The target is a DUF551 domain-containing protein.

Target sequence: MKLKDIVSQLANRMNQPHVIEVYLRQVYAKGFVDGTKQSPWISVKDRVPIPIIEAIDGNEYGSIDVLGAIQNSYGDYDYYICRYWGYNKEYRWENGITPDYWMPIPKFN

Starting minibinder sequence: MSEEKALIVGRFLLEGAEEAKDILEEPDPMEVYRDYAREVAEIVKRALRKVPAISPEVAELKREVERVLRKAERLLAQ

Here is the predicted structure of the unmutated complex.
Amino acid sequence: MKLKDIVSQLANRMNQPHVIEVYLRQVYAKGFVDGTKQSPWISVKDRVPIPIIEAIDGNEYGSIDVLGAIQNSYGDYDYYICRYWGYNKEYRWENGITPDYWMPIPKFN
Amino acid sequence: MSEEKALIVGRFLLEGAEEAKDILEEPDPMEVYRDYAREVAEIVKRALRKVPAISPEVAELKREVERVLRKAERLLAQ
């Protein structure tokens, strides 16, 4: 599935599995303390990444790249690198790839 | 840049600055979101320098963005 492909790409870029473990422990511990399920995934119904980067032509503003998740017909999720565009209250996802959830792309130190 | 465009751009930059600040105000933000907030704030700061203060309304909007960015930067320094 495409999740495994994206996870493999992120894992390869994250050449330190202990960094991944620390991140997952923080998410788990925060969920336990708050008494709620803690996930880094944000529903696009709640919030979208803010378009702040001007396109070359100056007519649109785009967000930074984010990781997006779209549920497929089998009930699993497919994952994409997504970008949100806007100008004067007109908004769209790049290439029509409209995720159900998004999160920032993890960075390696 | 026209006044209309400057106001539209300033609103996007304000929204970006507010998002960065809001993330950083959480008691223990996830590292991936702290990194995201830092990147957003840096982009907004650089972009704001390119928005001319061509009217009092634009100038006030720029000051508001700067105020929010300063709060985010203080939180990042912690």

All structures and binding effects described here are computed predictions, and none has been measured.

## Step 1: Positions 9 and 19

The Val9→Ile/Glu19→Met variant is predicted to lose affinity for the target. Both positions lie on the binder's first helix. Ile9 rests against target Tyr61, as valine does. Met19 gives up glutamate's salt bridge to target Arg47 and its contact with Ile50, lying against Arg47 and Trp102 instead. Those losses may be costly, but the two mutations aren't tested separately. The starting design remains the template, the best design so far, on which each step builds.

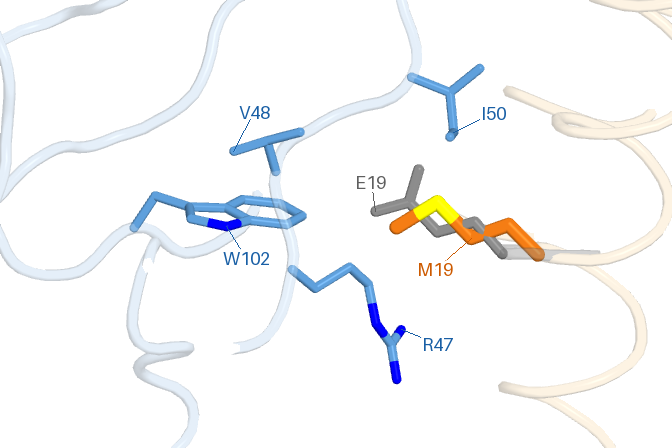
Glu19→Met beside target Arg47, Ile50 and Trp102, with the old side chain gray, the new one orange and target residues blue. Only one of the repeated predictions is pictured each time, with dashes for its possible hydrogen bonds; the text follows the consensus of the predictions, so the two can differ.

## Step 2: Positions 19 and 30

Introduced into this binder, Glu19→Gln/Met30→Pro is a large improvement for predicted binding. Gln19 keeps the contact with target Ile50 and trades the Arg47 salt bridge for hydrogen bonds to the backbone of Val48 and Ile50. Unlike a charged glutamate, its amide can donate hydrogen bonds as well as accept them.

In the binder's loop, Glu26 takes over the salt bridge. Pro30 loses methionine's contact with target Pro40 and only grazes Gln38, though it may stiffen the loop. Either mutation could be responsible, and both join the template.

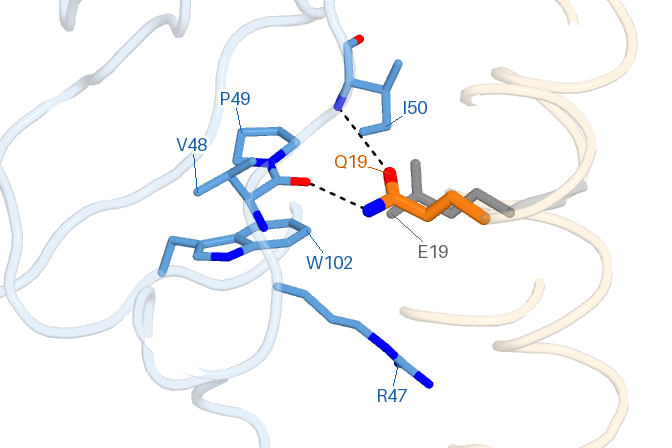
Glu19→Gln beside target Arg47, Val48, Pro49 and Ile50.

## Step 3: Position 19

With Gln19→Arg present, the binder's hold on the target is expected to loosen sharply. Where glutamine bonds to the backbone of target Val48 and Ile50, the arginine variant has no reliably modelled arrangement. A longer, positive side chain may fit poorly so close to target Arg47. Gln19 stays.

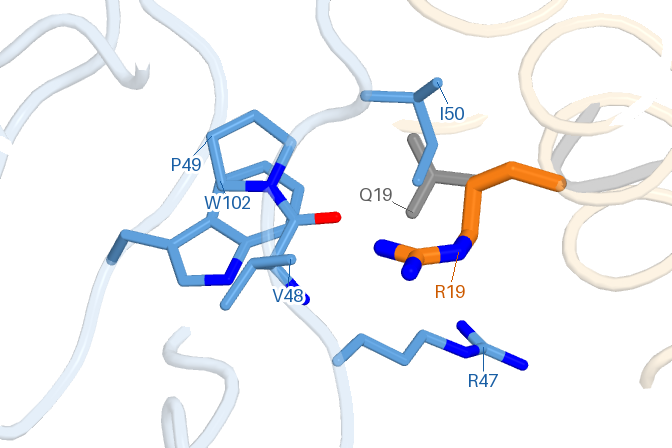
Gln19→Arg, overlaid on the earlier design's pose, with target Arg47, Val48 and Ile50.

## Step 4: Position 15

Predicted binding strength for the Glu15→Ala variant seems level with the template's. Both side chains reach target Ile50 from the first helix, which suggests that the carboxylate adds little to this nonpolar contact. The template keeps Glu15.

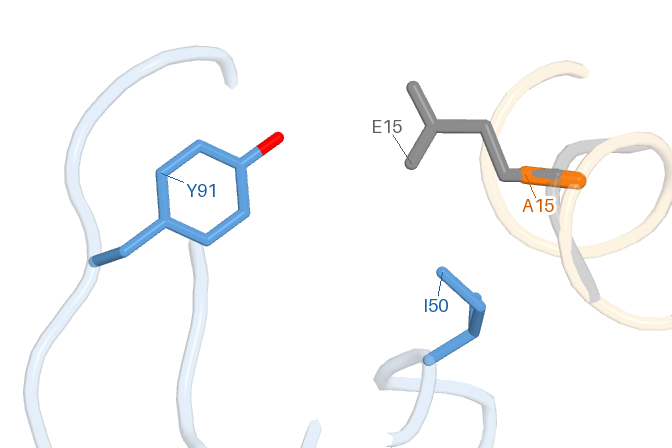
Glu15→Ala near target Ile50 and Tyr91.

## Step 5: Positions 8 and 36

The Ile8→Glu/Tyr36→Phe variant is predicted to lose a great deal of affinity. In the template, first-helix Ile8 touches target Asn88, while second-helix Tyr36 nestles among target Ile64, Trp102 and Pro104. The variant can't be placed with confidence, so its contacts are unknown. The new charge, the missing hydroxyl or both could be to blame, and neither mutation is kept.

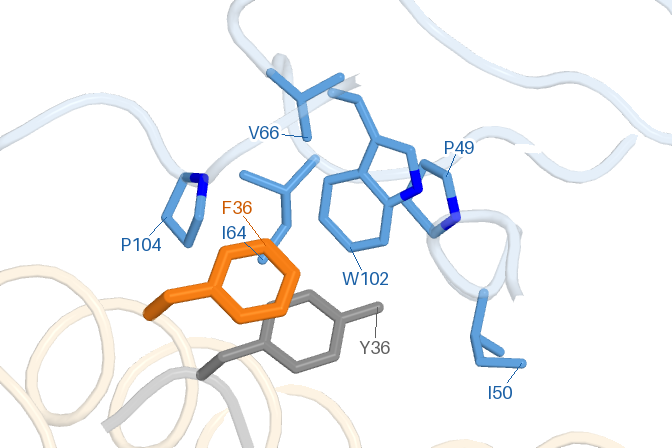
Tyr36→Phe among target Ile64, Trp102 and Pro104.

## Step 6: Position 33

In this binder, Tyr33→Asn is an improvement for modelled binding. From the second helix, tyrosine hydrogen-bonds to the backbone of target Pro40 and lies against Pro40, Ile42 and Pro104. Asparagine preserves all of this except the Ile42 contact. Meanwhile, binder Pro30 reaches target Pro40, and binder Ile43 reaches target Ile64. Making the bond with a shorter side chain may let the surfaces settle closer. Asn33 is carried forward.

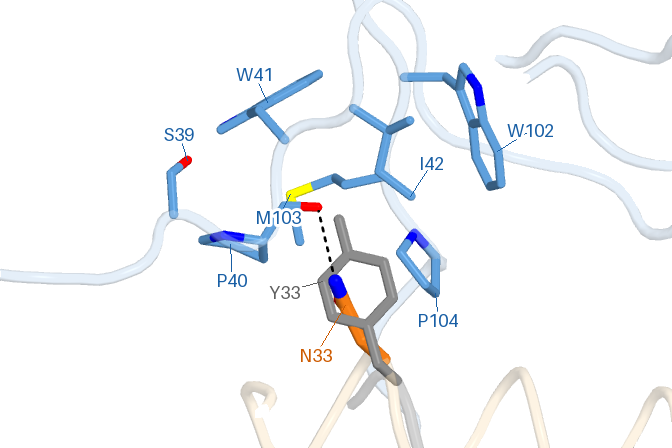
Tyr33→Asn next to target Pro40, Ile42 and Pro104.

## Step 7: Position 22

With Asp22→Trp in place, the binder's grip is expected to stay about the same. Aspartate, on the first helix, just brushes target Arg47, whereas tryptophan lies against it. Binder Gln19 gains a hydrogen bond to the backbone of target Ile50, but binder Glu26 loses its salt bridge to Arg47. These effects may cancel, and Asp22 stays.

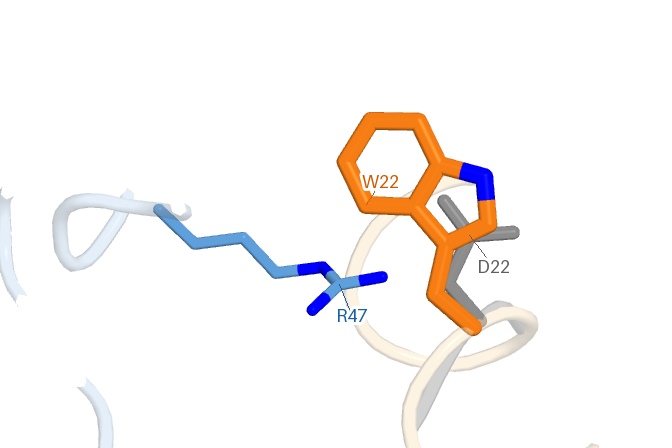
Asp22→Trp beside target Arg47.

## Step 8: Positions 8 and 36

Computed binding strength for the Ile8→Asn/Tyr36→Leu variant is far lower than for the template. No dependable complex emerges to show whether position 8 still meets target Asn88, or position 36 the patch of target Ile64, Trp102 and Pro104. As in step 5, at least one of the original residues seems important, but changing them together hides which. Both are retained.

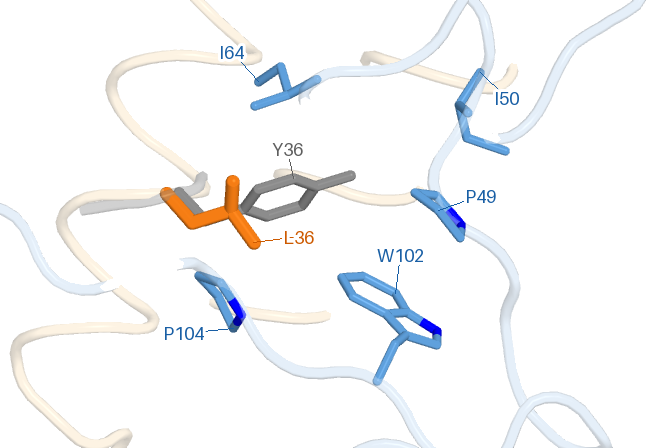
Tyr36→Leu, overlaid on the earlier design's pose, with target Ile64, Trp102 and Pro104.

## Step 9: Position 33

The Asn33→Asp variant is predicted to suffer a large drop in affinity. Asparagine's hydrogen bond to target Pro40 disappears, and aspartate only skims target Arg47 and Pro104. Binder Val32 and Ile43 also lose touch with target Pro106 and Ile64, respectively. The likely reason is that a proline backbone offers only an acceptor, its carbonyl. Tyrosine and asparagine can donate to it, while a charged aspartate cannot. Asn33 stays.

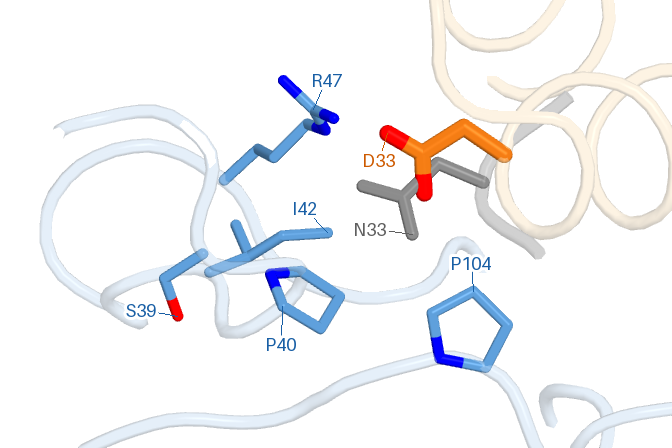
Asn33→Asp with target Pro40, Arg47 and Pro104.

## Step 10: Position 29

Introduced into the binder's loop, Pro29→Ala is a neutral change for predicted binding. Either residue makes only glancing contact with target Gln38, so there is apparently little to gain or lose. The template keeps Pro29.

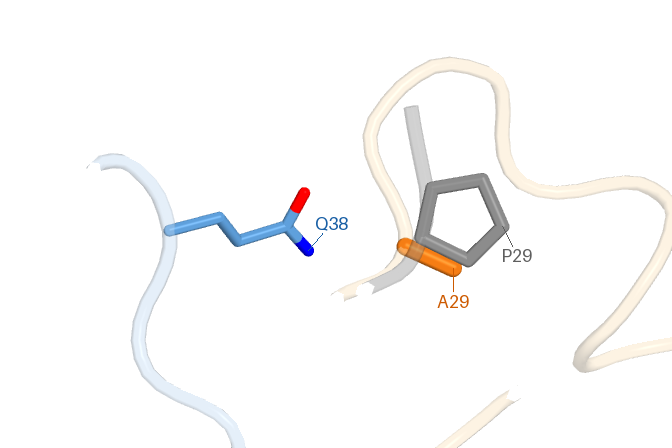
Pro29→Ala near target Gln38.

## Step 11: Position 12

With Phe12→Ser present, the binder's modelled hold is roughly unchanged. On the first helix, phenylalanine sits against target Pro51, Tyr61, Gly86, Tyr87, Asn88 and Tyr91, while serine scarcely reaches Ile50 and Ile52. Binder Ile23 picks up target Arg47, but binder Glu15 loses target Ile50, and binder Val40 and Val44 lose target Ile52. The contacts don't explain why shedding so much packing costs so little. Phe12 stays.

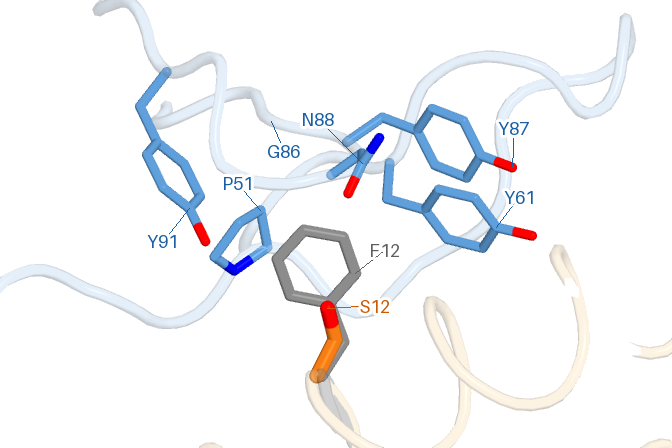
Phe12→Ser among target Pro51, Tyr61, Tyr87 and Tyr91.

## Step 12: Position 43

Predicted binding for the Ile43→Lys variant looks weaker than for the template. From the second helix, isoleucine meets a hydrophobic cluster of target Ile52, Ile53 and Ile64. Lysine still reaches Ile53 and Ile64 but misses Ile52, and a flexible, charged side chain is probably a poor match for this greasy surface. The mutation is dropped.

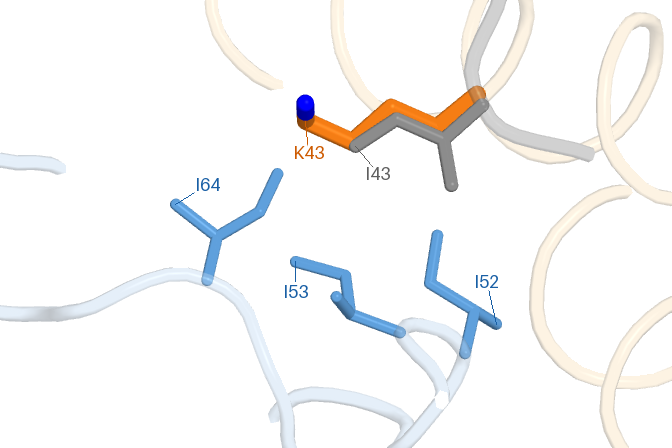
Ile43→Lys facing target Ile52, Ile53 and Ile64.

## Step 13: Position 43 again

The Ile43→Leu variant is expected to lose affinity. Leucine touches the same target isoleucines, but neighboring binder Val44 loses its contact with target Ile52. Taken with the lysine result, this suggests that the site is sensitive to shape as well as hydrophobicity, perhaps favoring isoleucine's branch near the backbone. Ile43 stays.

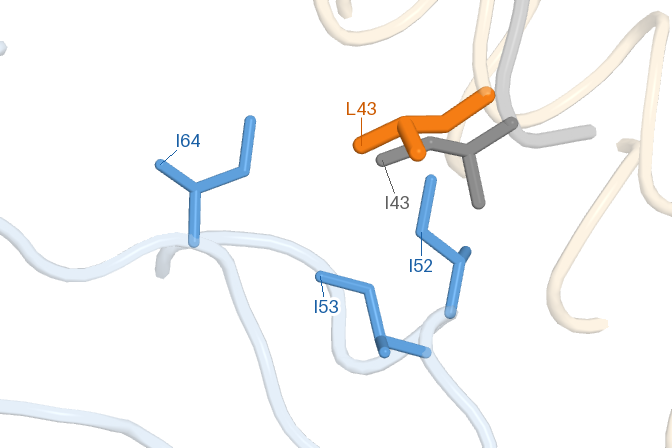
Ile43→Leu facing target Ile52, Ile53 and Ile64.

## Step 14: Position 26

In the binder's loop, Glu26→Ile is a major setback for predicted binding. Glutamate makes a hydrogen bond to target Gln38 and a salt bridge to Arg47, while isoleucine finds no lasting partner. The whole binder shifts, separating its Ile8 from target Asn88 and its Phe12 from target Tyr87. The lost polar contacts need not be the cause, since a branched hydrophobic residue could itself disturb the loop. Glu26 is retained.

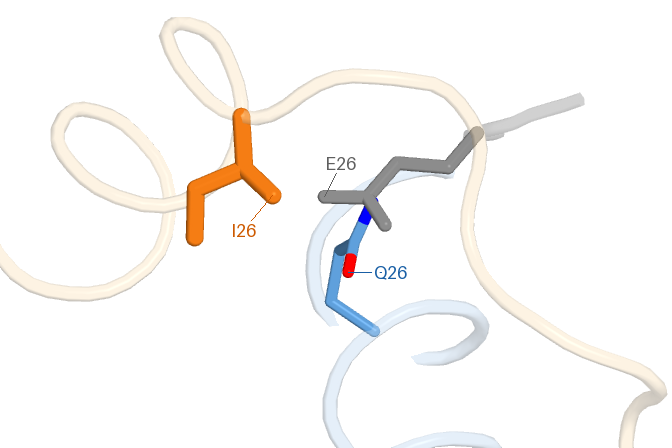
Glu26→Ile, with the old binder overlaid on the new pose, near target Gln26.

## Step 15: Position 9

Provided Val9→Arg is present, the binder's hold is predicted to tighten. Arginine keeps valine's contact with target Tyr61 and adds a hydrogen bond to the backbone of target Ile52. Its long hydrocarbon stem can pack while its tip donates the bond, which apparently outweighs binder Leu13 losing touch with Ile52. Arg9 joins the template.

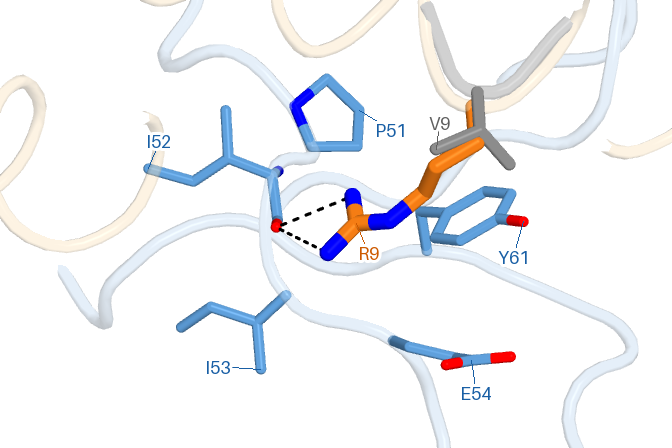
Val9→Arg beside target Ile52, Glu54 and Tyr61.

## Step 16: Position 26

Computed binding strength for the Glu26→Ser variant seems on a par with the template's. The salt bridge to target Arg47 goes, and serine forms no stable contact in its place. The bridge therefore looks dispensable, at least with Arg9 present, and the trouble in step 14 may have come from isoleucine itself. Glu26 stays.

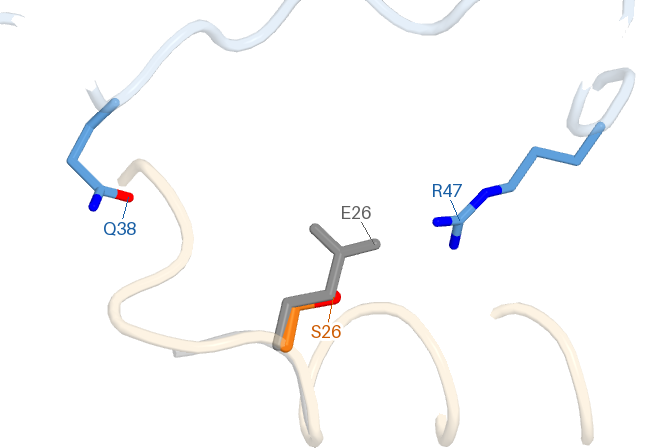
Glu26→Ser near target Gln38 and Arg47.

## Step 17: Position 28

The Asp28→Thr variant is predicted to keep about the template's affinity. This loop position brushes target Lys37 and Gln38 as aspartate, and Thr36 and Gln38 as threonine. Binder Val32 loses contact with target Pro40 at no evident cost. The template is unchanged.

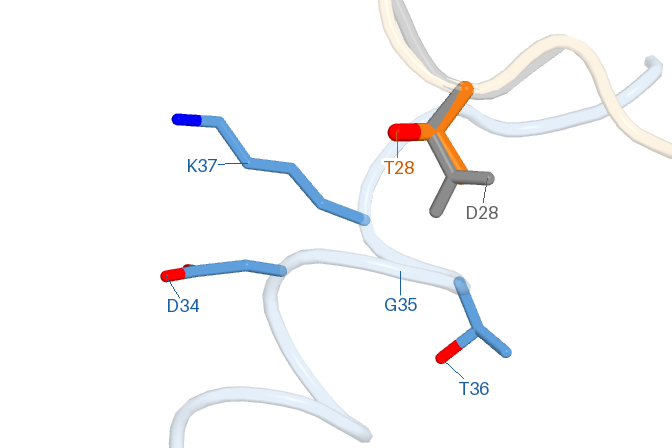
Asp28→Thr near target Asp34, Gly35, Thr36 and Lys37.

## Step 18: Positions 9 and 19

Introduced together, Arg9→Leu/Gln19→Trp is a severe setback for modelled binding. The original side chains hydrogen-bond to the backbone of target Ile52 and Val48, respectively, while the variant's placement is too uncertain to assign contacts. Leucine's side chain can't form such a bond, and tryptophan may be too bulky to stand in for glutamine. Their effects can't be separated, and neither is kept.

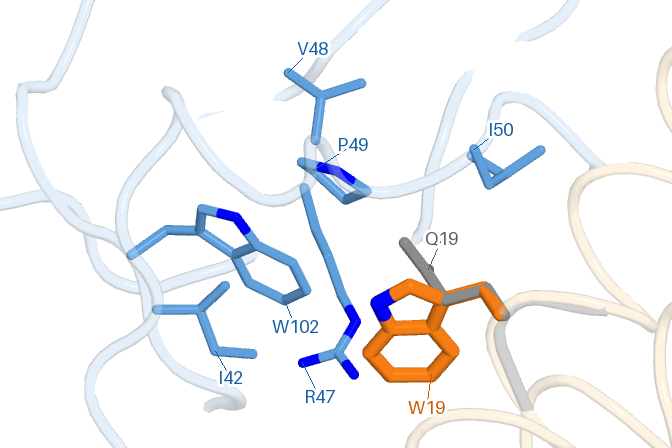
Gln19→Trp, overlaid on the earlier design's pose, with target Arg47, Val48, Ile50 and Trp102.

## Step 19: Position 30

With Pro30→His present, the binder's grip is expected to hold steady. Proline touches target Gln38 and Pro40, while histidine keeps only Pro40, and binder Val32 loses its own contact with that residue. Proline's rigidity thus seems inessential in this part of the loop. The template keeps Pro30.

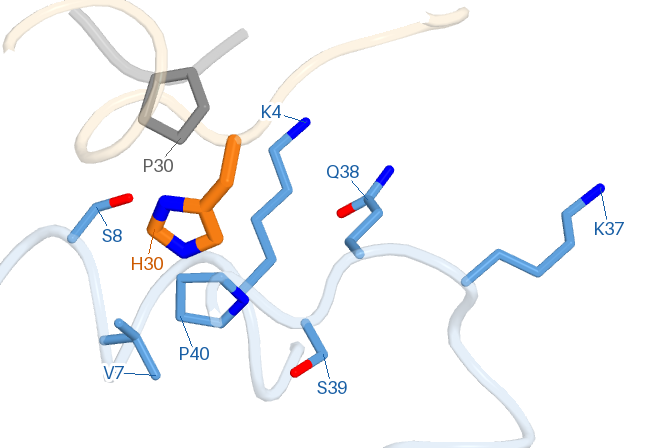
Pro30→His beside target Gln38, Ser39 and Pro40.

## What this target wants from a binder

The best design is the template from step 15. It carries Val9→Arg/Glu19→Gln/Met30→Pro/Tyr33→Asn, has a confidently modelled interface, and is predicted to bind far better than the starting design.

Final sequence: MSEEKALIRGRFLLEGAEQAKDILEEPDPPEVNRDYAREVAEIVKRALRKVPAISPEVAELKREVERVLRKAERLLAQ

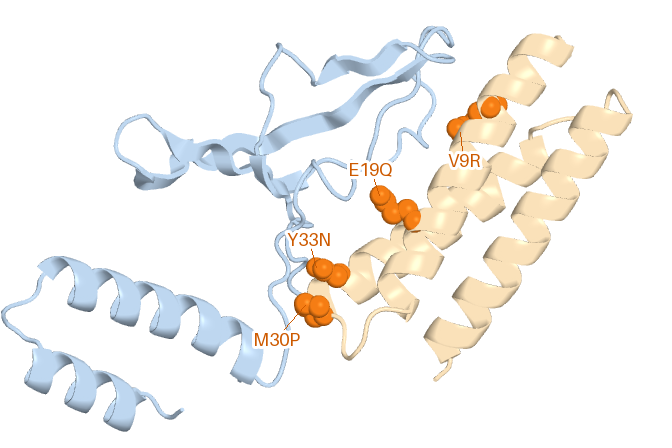
The final complex, with the target pale blue, the binder pale orange and side chains that differ from the start as orange spheres.

The predictions favor binder side chains that donate hydrogen bonds to the target's loop backbone: Arg9 to Ile52, Gln19 to Val48 and a compact Asn33 to Pro40. Gln19's benefit is seen only together with Pro30.

They also favor well-fitted hydrophobic packing from the second helix, where binder Ile43 meets target Ile52, Ile53 and Ile64, supported by binder Val40 and Val44. The binder's nonpolar Ile8 and aromatic Tyr36 are worth keeping as a pair. Binder positions 15, 22, 28, 29 and 30 tolerate the substitutions tried, as does 12 despite its extensive contacts, and 26 accepts either glutamate or serine.

The predictions argue against arginine at binder position 19, isoleucine at 26, aspartate at 33, lysine or leucine at 43, and hydrophobic replacements at 9 and 19 together.